Interviewer: The target is a DRTGG domain-containing protein from a Spirochaetales bacterium, and the binder is a 67-residue miniprotein.

Target sequence: MGVKITLQKVLETLEAESLIPDAPLERTLEYACASDLMSDVLTFSRPKSILLTGLVTPQTVRTAEVADLLAVCFVFGKEPTGETIRLAKETGIPLFRTPYSLFTASGMLYALGITSCRDSK

Starting binder, the first baseline: NREARRVVGALAEQVIAYAMDPDVSSEDLEDLAEALEYYIEEFSDDEEIVGTLERMLKYVRKVLAER

A model of the two together, with the target as the first chain:
């Protein structure tokens, strides 16, 4: 059963650093997608999800835009390039990073009651 | 079906990479937009496929408008 959680609570749980100013912390979300493969994100993600990924590229930001995602959080404390940050500012896609692994970050959001993306079933 | 949705996701990734390429002409992007419009009509009874195709089309049109 999905639970709507504020972006602020998600980021506090993930100990996330914001890479873009003015993140919309009051918005709620109920879905997350965790993947390093952008074709799977495009296939299985739900609009207004947070994406957890280790793939820090400009294409990741474009994928988030096309998939209508709420935000992207990079795992393992990875720092995106200036080009990726610039693109995120232009598209209005909030970027964050967490020190946690993809698996740990996923488990933390699952424990909050956030629903995963679509399965292939 | 599940296979069709996975194919569309892979296509979307390729469309994004294609439209991000500055060497792709406006004429080629317009041709892509027309193809996407055609497939949106062909898949009109699958909401998830149509949704993905429409988002791809929106992005391609955005790239054209910025040129």
């Amino acid at each position: 059963m999905g639970v709507k959680i504020t972006l602020q609570k998600v980021l506090e749980t993930l100990e996330a650093e914001s890479l873009i100013p003015d993140a919309p912390l009051e918005r709620t979300l109920e879905y997350a997608c965790a993947s390093d493969l952008m074709s799977d994100v495009l296939t299985f993600s739900r609009p207004k999800s947070i994406l957890l990924t280790g793939l820090v590229t400009p294409q990741t930001v474009r994928t988030a835009e096309v998939a209508d995602l709420l935000a992207v959080c990079f795992v393992f404390g990875k720092e995106p390039t200036g080009e990726t940050i610039r693109l995120a500012k232009e598209t209005g896609i909030p970027l964050f990073r967490t020190p946690y692994s993809l698996f740990t970050a996923s488990g933390m959001l699952y424990a909050l009651g956030i629903t995963s993306c679509r399965d292939s079933k | 079906n599940r296979e069709a949705r996975r194919v569309v996701g892979a296509l979307a990734e390729q469309v994004i990479a294609y439209a991000m390429d500055p060497d792709v002409s406006s004429e080629d992007l317009e041709d892509l937009a027309e193809a996407l419009e055609y497939y949106i009509e062909e898949f009109s009874d699958d909401e998830e496929i149509v949704g993905t195709l429409e988002r791809m089309l929106k992005y391609v049109r955005k790239v054209l408008a910025e040129r």

Every structure and ranking discussed here is computed, not measured, so experiments could tell a different story. How should the R6K + A10S mutant be ranked against the baseline in binding the target?

Designer: Level with it, by prediction. Both residues are on the binder's helix 1. R6 forms a salt bridge with the target's D40 and packs on its F44. K6 loses the bridge but lies against T43 and F44, which may make up for it. Residue 10 only grazes S39 and T43, as alanine or as serine. The baseline stays as it is.

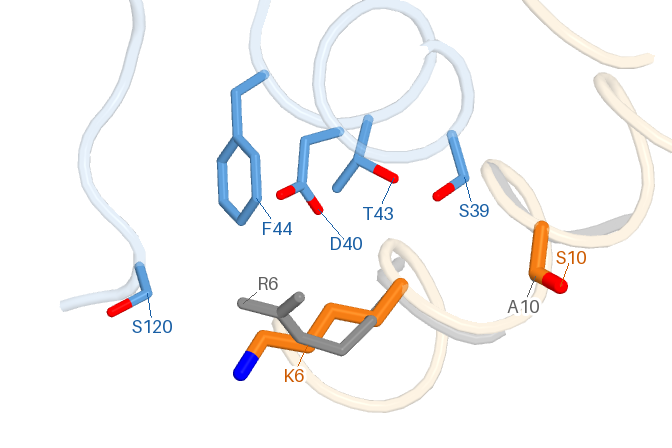
Close-up of R6K and A10S, with the old side chains gray, the new ones orange, and the target's S39, D40, T43, F44 and S120 blue. Each close-up shows one of several predicted models, with close polar atoms joined by dashes; only those that persist from model to model count as bonds in the text.

Interviewer: Is M20D + E48M a gain-of-affinity substitution?

Designer: No, it is predicted to reduce affinity. M20, on helix 1, packs on the target's P58, Q59 and R62. E48, on helix 3, forms a salt bridge with R118. The mutant's modelled pose is too uncertain to show what replaces those contacts. Both edits look costly on paper: D20 puts a charge where a greasy side chain packs, and M48 cannot pair with R118. The baseline is unchanged.

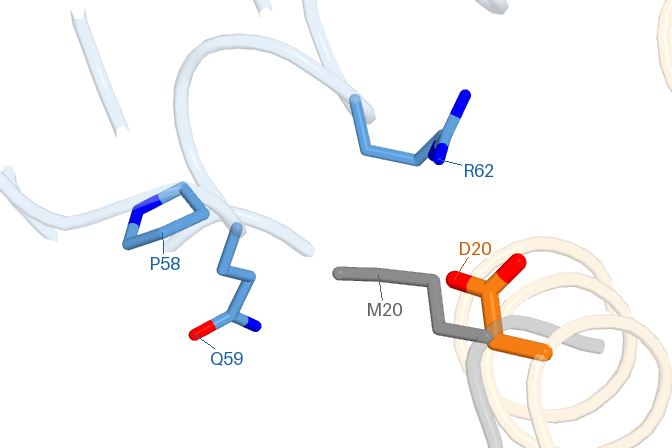
Close-up of M20D beside the target's P58, Q59 and R62.

Interviewer: I'd be much obliged if you could tell me whether E13R + R55F improves the affinity of this binder for the target.

Designer: No, affinity is predicted to drop, and by a lot. E13, on helix 1, packs on the target's M38 and S39. R55, on helix 3, hydrogen-bonds to the backbone of V66 and packs on V66 and A67. No reliable pose comes back for the mutant. F55 has no side-chain group to replace that hydrogen bond, which may be part of the loss, but the two edits can't be separated. Neither is kept.

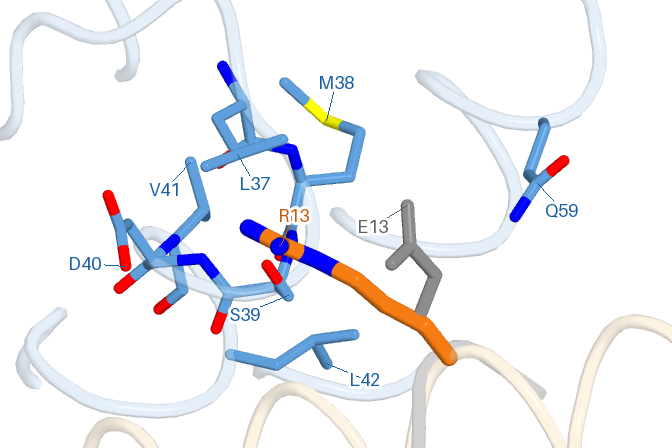
Close-up of E13R, with the variant laid onto the earlier design's pose, near the target's L37, M38, S39, D40, V41, L42 and Q59.

Interviewer: Is the baseline improved by R6E + M20A?

Designer: It appears not; the predicted ranking hardly moves. E6 still packs on the target's F44 but gives up the bridge to D40, since both are now acidic. A20 reaches only R62. Elsewhere, R2 loses its hydrogen bond to the backbone of S120, E48 loses its bridge to R118, and Y59 trades R62 for E65. That reads like a net loss, so the contacts don't explain the level result. The baseline stands.

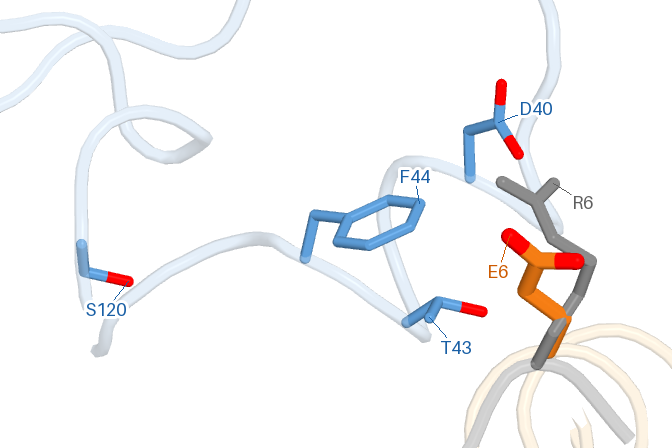
Close-up of R6E near the target's D40, T43, F44 and S120.

Interviewer: Claim: the A12I + E13F mutant is a better binder than the baseline. Agree or disagree?

Designer: Disagree; it is predicted to bind worse. A12 is a small residue on helix 1 that packs on the target's L42, next to E13 on M38 and S39. The model can't settle on a pose for the mutant. Two bulkier side chains may simply crowd a close-fitting stretch of helix. The baseline is kept.

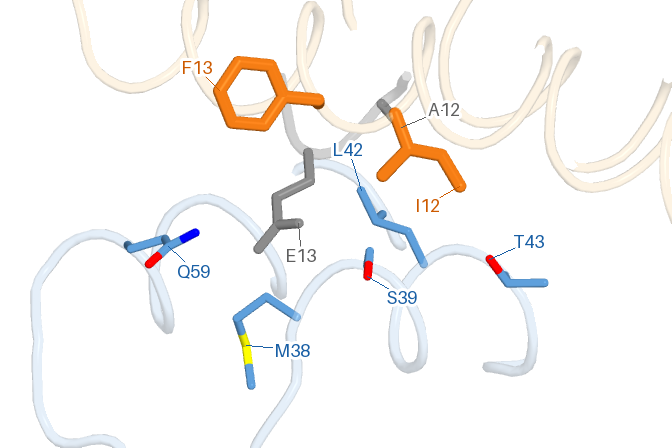
Close-up of A12I and E13F near the target's M38, S39, L42, T43 and Q59.

Interviewer: Is A12L + K62E an upgrade over the baseline for binding?

Designer: No, the prediction makes it a downgrade. K62, on helix 3, forms a salt bridge with the target's E65, although it also sits near the like-charged R62. E62 would probably repel E65. L12 is again a larger residue against L42, and with no dependable pose the blame can't be divided. The baseline carries on.

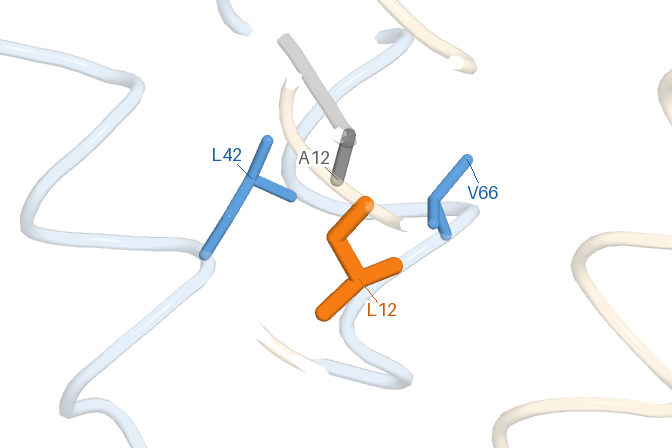
Close-up of A12L near the target's L42 and V66.

Interviewer: How should the A12L + R55A mutant be ranked against the baseline?

Designer: Below it, according to the prediction. A55 is too short to pack as R55 does on the target's V66 and A67, and its side chain can't hydrogen-bond to V66's backbone. That probably hurts, but A12L is present too, and the modelled pose is too vague to tell them apart. No change to the baseline.

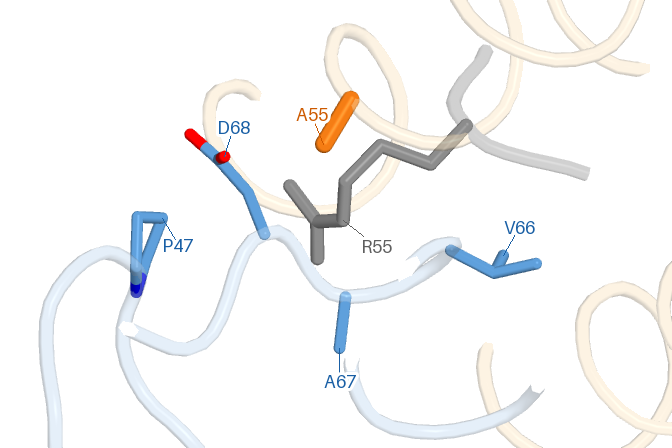
Close-up of R55A near the target's P47, V66, A67 and D68.

Interviewer: Is R5K + E13P a gain-of-affinity substitution?

Designer: No, it is predicted to reduce affinity severely. R5 only brushes the target's T43, and K5 keeps the positive charge, so that edit looks mild. Proline tends to disrupt a helix, and P13 falls in the middle of helix 1, so it is the likelier culprit, though no mutant tests it alone. The pose is unclear. The baseline stays.

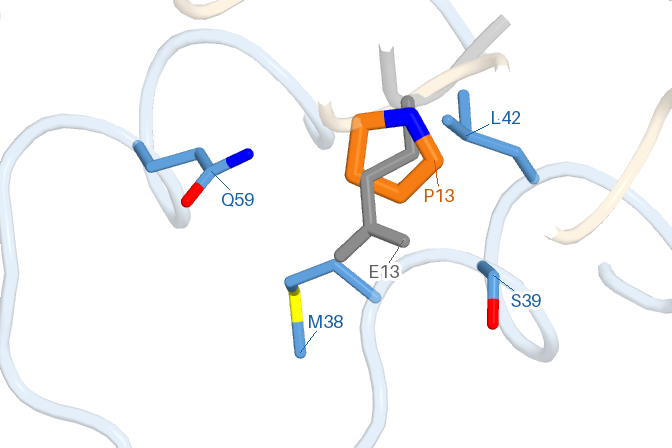
Close-up of E13P near the target's M38, S39, L42 and Q59.

Interviewer: I'd be much obliged if you could tell me whether M20E + E48W improves affinity.

Designer: No, affinity is predicted to drop. E20 brings an acid to the spot where M20 packs on P58, Q59 and R62, and W48 gives up the negative charge that faces R118. As with M20D + E48M, both changes are suspects and the pose is unreadable. M20A, in other company, does no predicted harm, so the added charge may matter more than the lost bulk. The baseline holds.

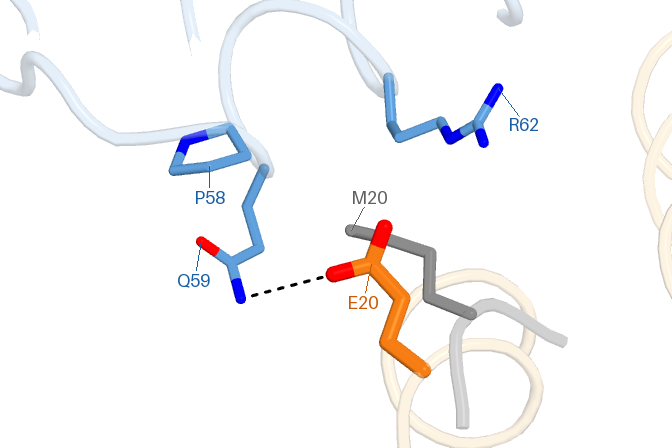
Close-up of M20E near the target's P58, Q59 and R62.

Interviewer: Is the baseline improved by R6L + G9H?

Designer: It appears so, and the predicted gain is large. L6 has no steady contact with the target. G9 only grazes S39, L42 and T43, whereas H9 packs on S39 and T43 and hydrogen-bonds to D40. The binder also shifts: V8 now packs on T43 and A12 on S39, while R2 loses S120, E13 loses S39 and I16 loses R62. H9 probably helps by supplying a side chain where glycine has none, but L6 arrives with it. Both edits join the baseline.

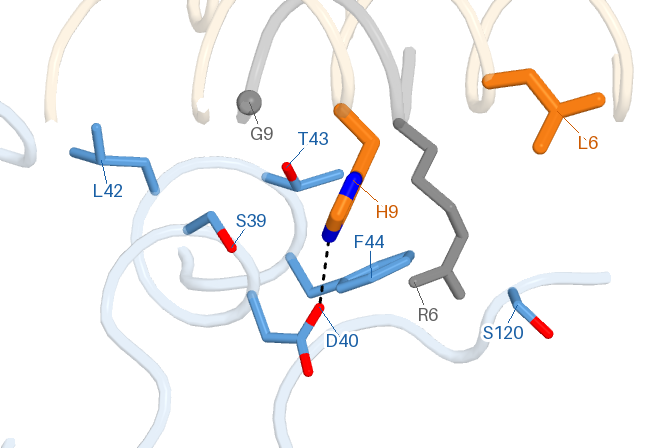
Close-up of R6L and G9H near the target's S39, D40, L42, T43, F44 and S120.

Interviewer: Claim: the R5Y + E48D mutant is a better binder than that new baseline. Agree or disagree?

Designer: Agree, it is predicted to bind better. After the shift, R5 sits against the target's R118, positive beside positive. Y5 packs on T43 and F44 instead, which probably relieves that repulsion. D48 keeps the salt bridge with R118 but loses one with R46. H9 adds a hydrogen bond to S39 and packs on D40, and M56 on helix 3 now packs on L42. Both edits are carried forward, with credit undivided.

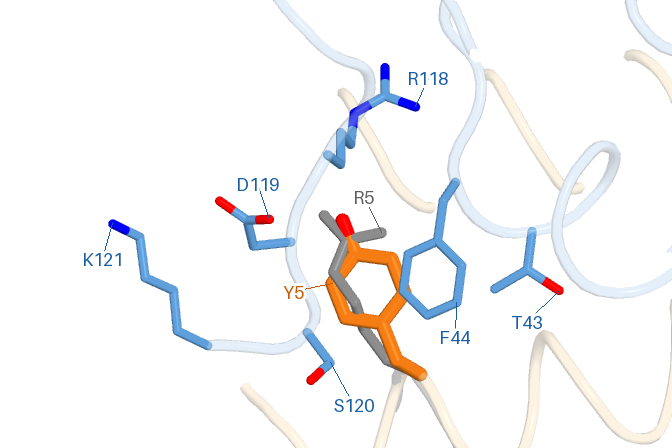
Close-up of R5Y near the target's T43, F44, R118, D119, S120 and K121.

Interviewer: Is M56W + Y59H an upgrade over the baseline?

Designer: No, it is a predicted downgrade. Both sites are on helix 3. W56 still packs on the target's L42 and adds V66, and H59 keeps Y59's contacts with E65 and V66. The losses are elsewhere: V8 leaves T43, H9 stops packing on D40, and D48 loses its bridge to R118, while T52 gains a hydrogen bond to R118. Perhaps W56's bulk disturbs its surroundings, but the contacts don't settle it. The baseline remains.

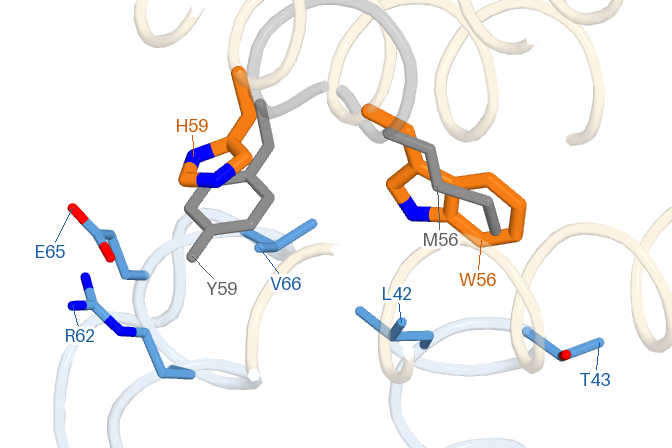
Close-up of M56W and Y59H near the target's L42, T43, R62, E65 and V66.

Interviewer: How should the T52L + M56T mutant be ranked against the baseline?

Designer: Far below it, by prediction. L52 packs on the target's S39 and L42, which T52 doesn't, but T56 only skims the L42 that M56 covers. The pose moves. E13 gains L37 and hydrogen bonds to the backbone of M38 and S39, while Y5 loses F44, V8 loses T43 and A12 loses S39. A shorter, more polar residue at 56 may be part of the trouble. The baseline stays put.

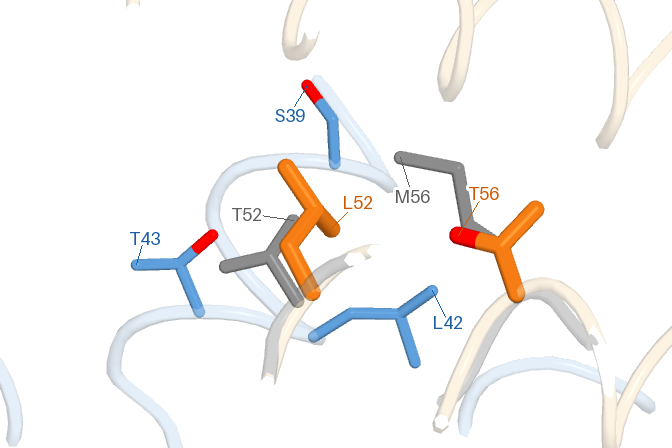
Close-up of T52L and M56T, with the old binder laid onto the new pose, near the target's S39, L42 and T43.

Interviewer: Is E13F + I16N + D48N + R55K a gain-of-affinity substitution?

Designer: No, it is predicted to cost a great deal of affinity. I16 packs on the target's M38, S39, L42 and Q59, D48 bridges to R118, R55 packs on P47 and A67, and E13 merely grazes S39. N16 puts a polar group into greasy packing, and N48 drops the charge facing R118. Either could hurt, but with four edits and no firm pose, none can be singled out. The baseline is untouched.

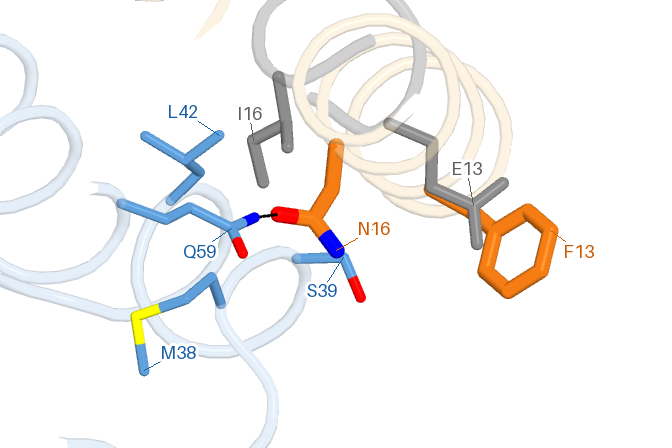
Close-up of E13F and I16N near the target's M38, S39, L42 and Q59.

Interviewer: I'd be much obliged if you could tell me whether A12G + E13K improves affinity.

Designer: No, predicted affinity holds steady. G12 barely meets the target's L42, while K13 packs on S39. Around them, V15 swaps L42 for V66, A19 reaches R62 and M20 reaches P58, but I16 lets go of S39 and R55 of A67. Gains and losses may roughly cancel. The baseline doesn't change.

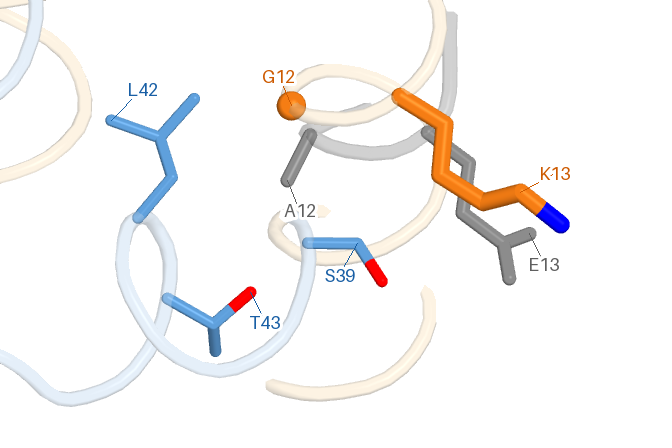
Close-up of A12G and E13K near the target's S39, L42 and T43.

Interviewer: Is the baseline improved by R55M + Y59R?

Designer: It appears not; predicted binding is far worse. R55 packs on the target's P47 and A67, even with R118's like charge nearby, and Y59 packs on E65 and V66. R59 replaces an aromatic ring with a charged chain, probably a poorer partner for V66. M55 changes at the same time and the pose is unreliable, so the damage can't be apportioned. Both edits are dropped.

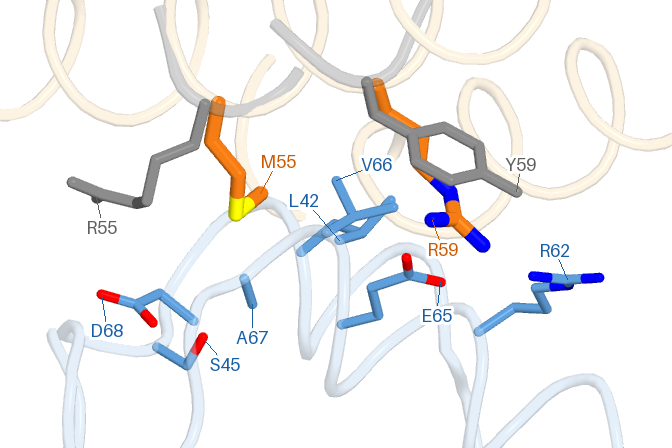
Close-up of R55M and Y59R, with the variant laid onto the earlier design's pose, near the target's L42, S45, R62, E65, V66, A67 and D68.

Interviewer: Claim: the A12V + V15F mutant is a better binder than the baseline. Agree or disagree?

Designer: Disagree; it is predicted to bind far worse. Locally it looks fuller: V12 adds T43 to S39 and L42, and F15 adds V66 to L42. T52 also gains a hydrogen bond to R118. But V8 loses T43, and H9 loses both its packing and its hydrogen bond at S39. The extra bulk on helix 1 may be upsetting its neighbours. The baseline survives.

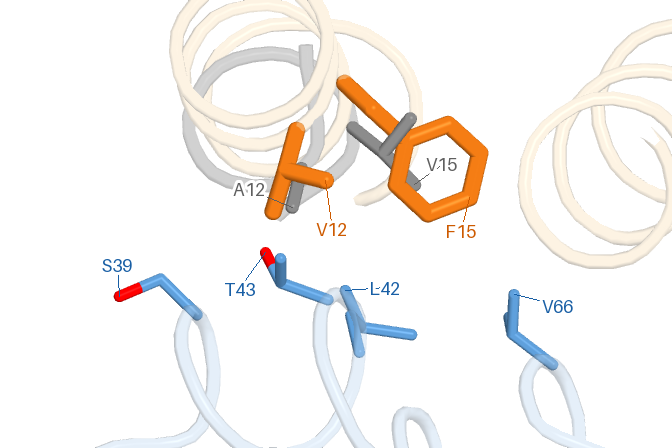
Close-up of A12V and V15F near the target's S39, L42, T43 and V66.

Interviewer: Is E13K + Q14R + Y39N + E54Q an upgrade over the baseline?

Designer: Yes, it is a predicted upgrade. Yet the edited residues show little: K13 grazes the target's S39 just as E13 does, and positions 14, 39 (on helix 2) and 54 have no steady contact before or after. Elsewhere, V15 adds V66, M20 adds P58, T52 hydrogen-bonds to R118, and K62 is no longer crowded by R62, while A12 loses S39. That T52 bond also appears in weaker mutants, so it can't be the whole story. The cause stays open, and all four edits enter the baseline.

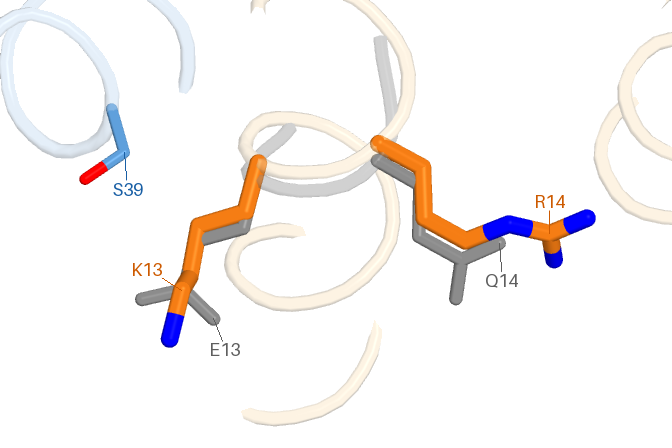
Close-up of E13K and Q14R near the target's S39.

Interviewer: How should the H9T + M56V mutant be ranked against the baseline?

Designer: Below it, by prediction. T9 barely touches the target's S39 and T43, and H9's hydrogen bonds to S39 and D40 are gone, probably because threonine is shorter. V56 still packs on L42, but V15 no longer does. A12 regains S39, A19's backbone hydrogen-bonds to R62, and R55 hydrogen-bonds to the backbone of S45, evidently without making up the difference. The baseline stays.

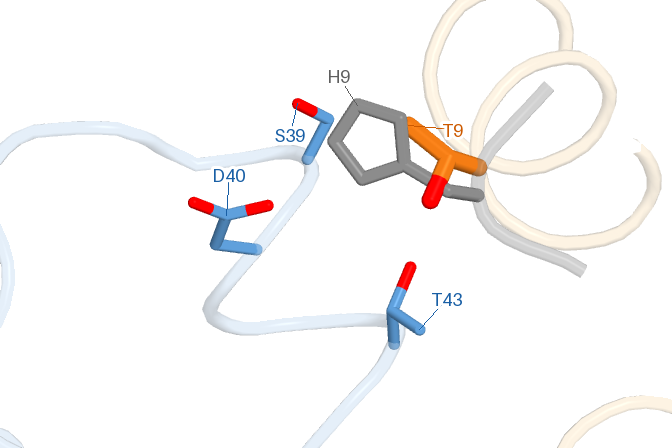
Close-up of H9T near the target's S39, D40 and T43.

Interviewer: So which design comes out on top?

Designer: The baseline carrying R5Y, R6L, G9H, E13K, Q14R, Y39N, E48D and E54Q. It is predicted to bind far better than the starting design, with a confidently modelled interface.

Final binder: NREAYLVVHALAKRVIAYAMDPDVSSEDLEDLAEALEYNIEEFSDDEDIVGTLQRMLKYVRKVLAER

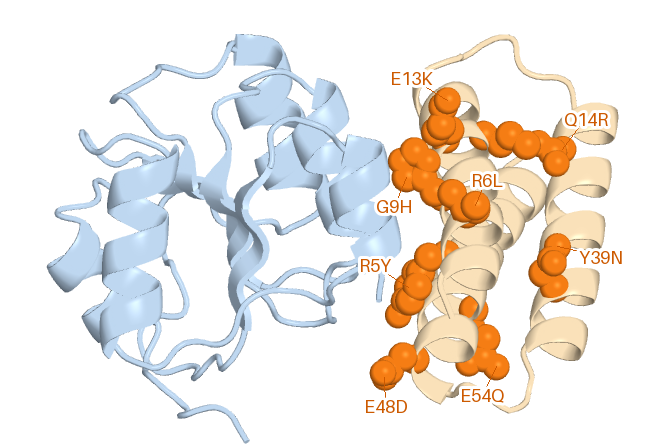
The whole final complex, with the target pale blue, the binder pale orange, and the side chains that differ from the start shown as orange spheres.

Interviewer: What does this target want from a binder?

Designer: On helix 1, the predictions favor an aromatic at 5 against T43 and F44, and a histidine at 9 that can hydrogen-bond to S39 and D40. Position 12 seems to want a small residue: glycine is tolerated, while every mutant with valine, leucine or isoleucine there falls. I16 offers greasy packing on M38 and L42. At 20, methionine fits and alanine passes, but both mutants with an acid there lose.

On helix 3, keep an acid at 48 facing R118, an arginine at 55, an aromatic tyrosine at 59 and a positive charge at 62 facing E65. Methionine at 56 suits L42; mutants with tryptophan, threonine or valine there all rank lower.

Position 6 is forgiving, and 13 accepts lysine, though mutants with arginine, phenylalanine or proline there do badly. Avoid added bulk at 12, acids at 20 and loss of charge at 48. Most of these edits are tried in company, so each lesson is a predicted leaning, not a proven rule.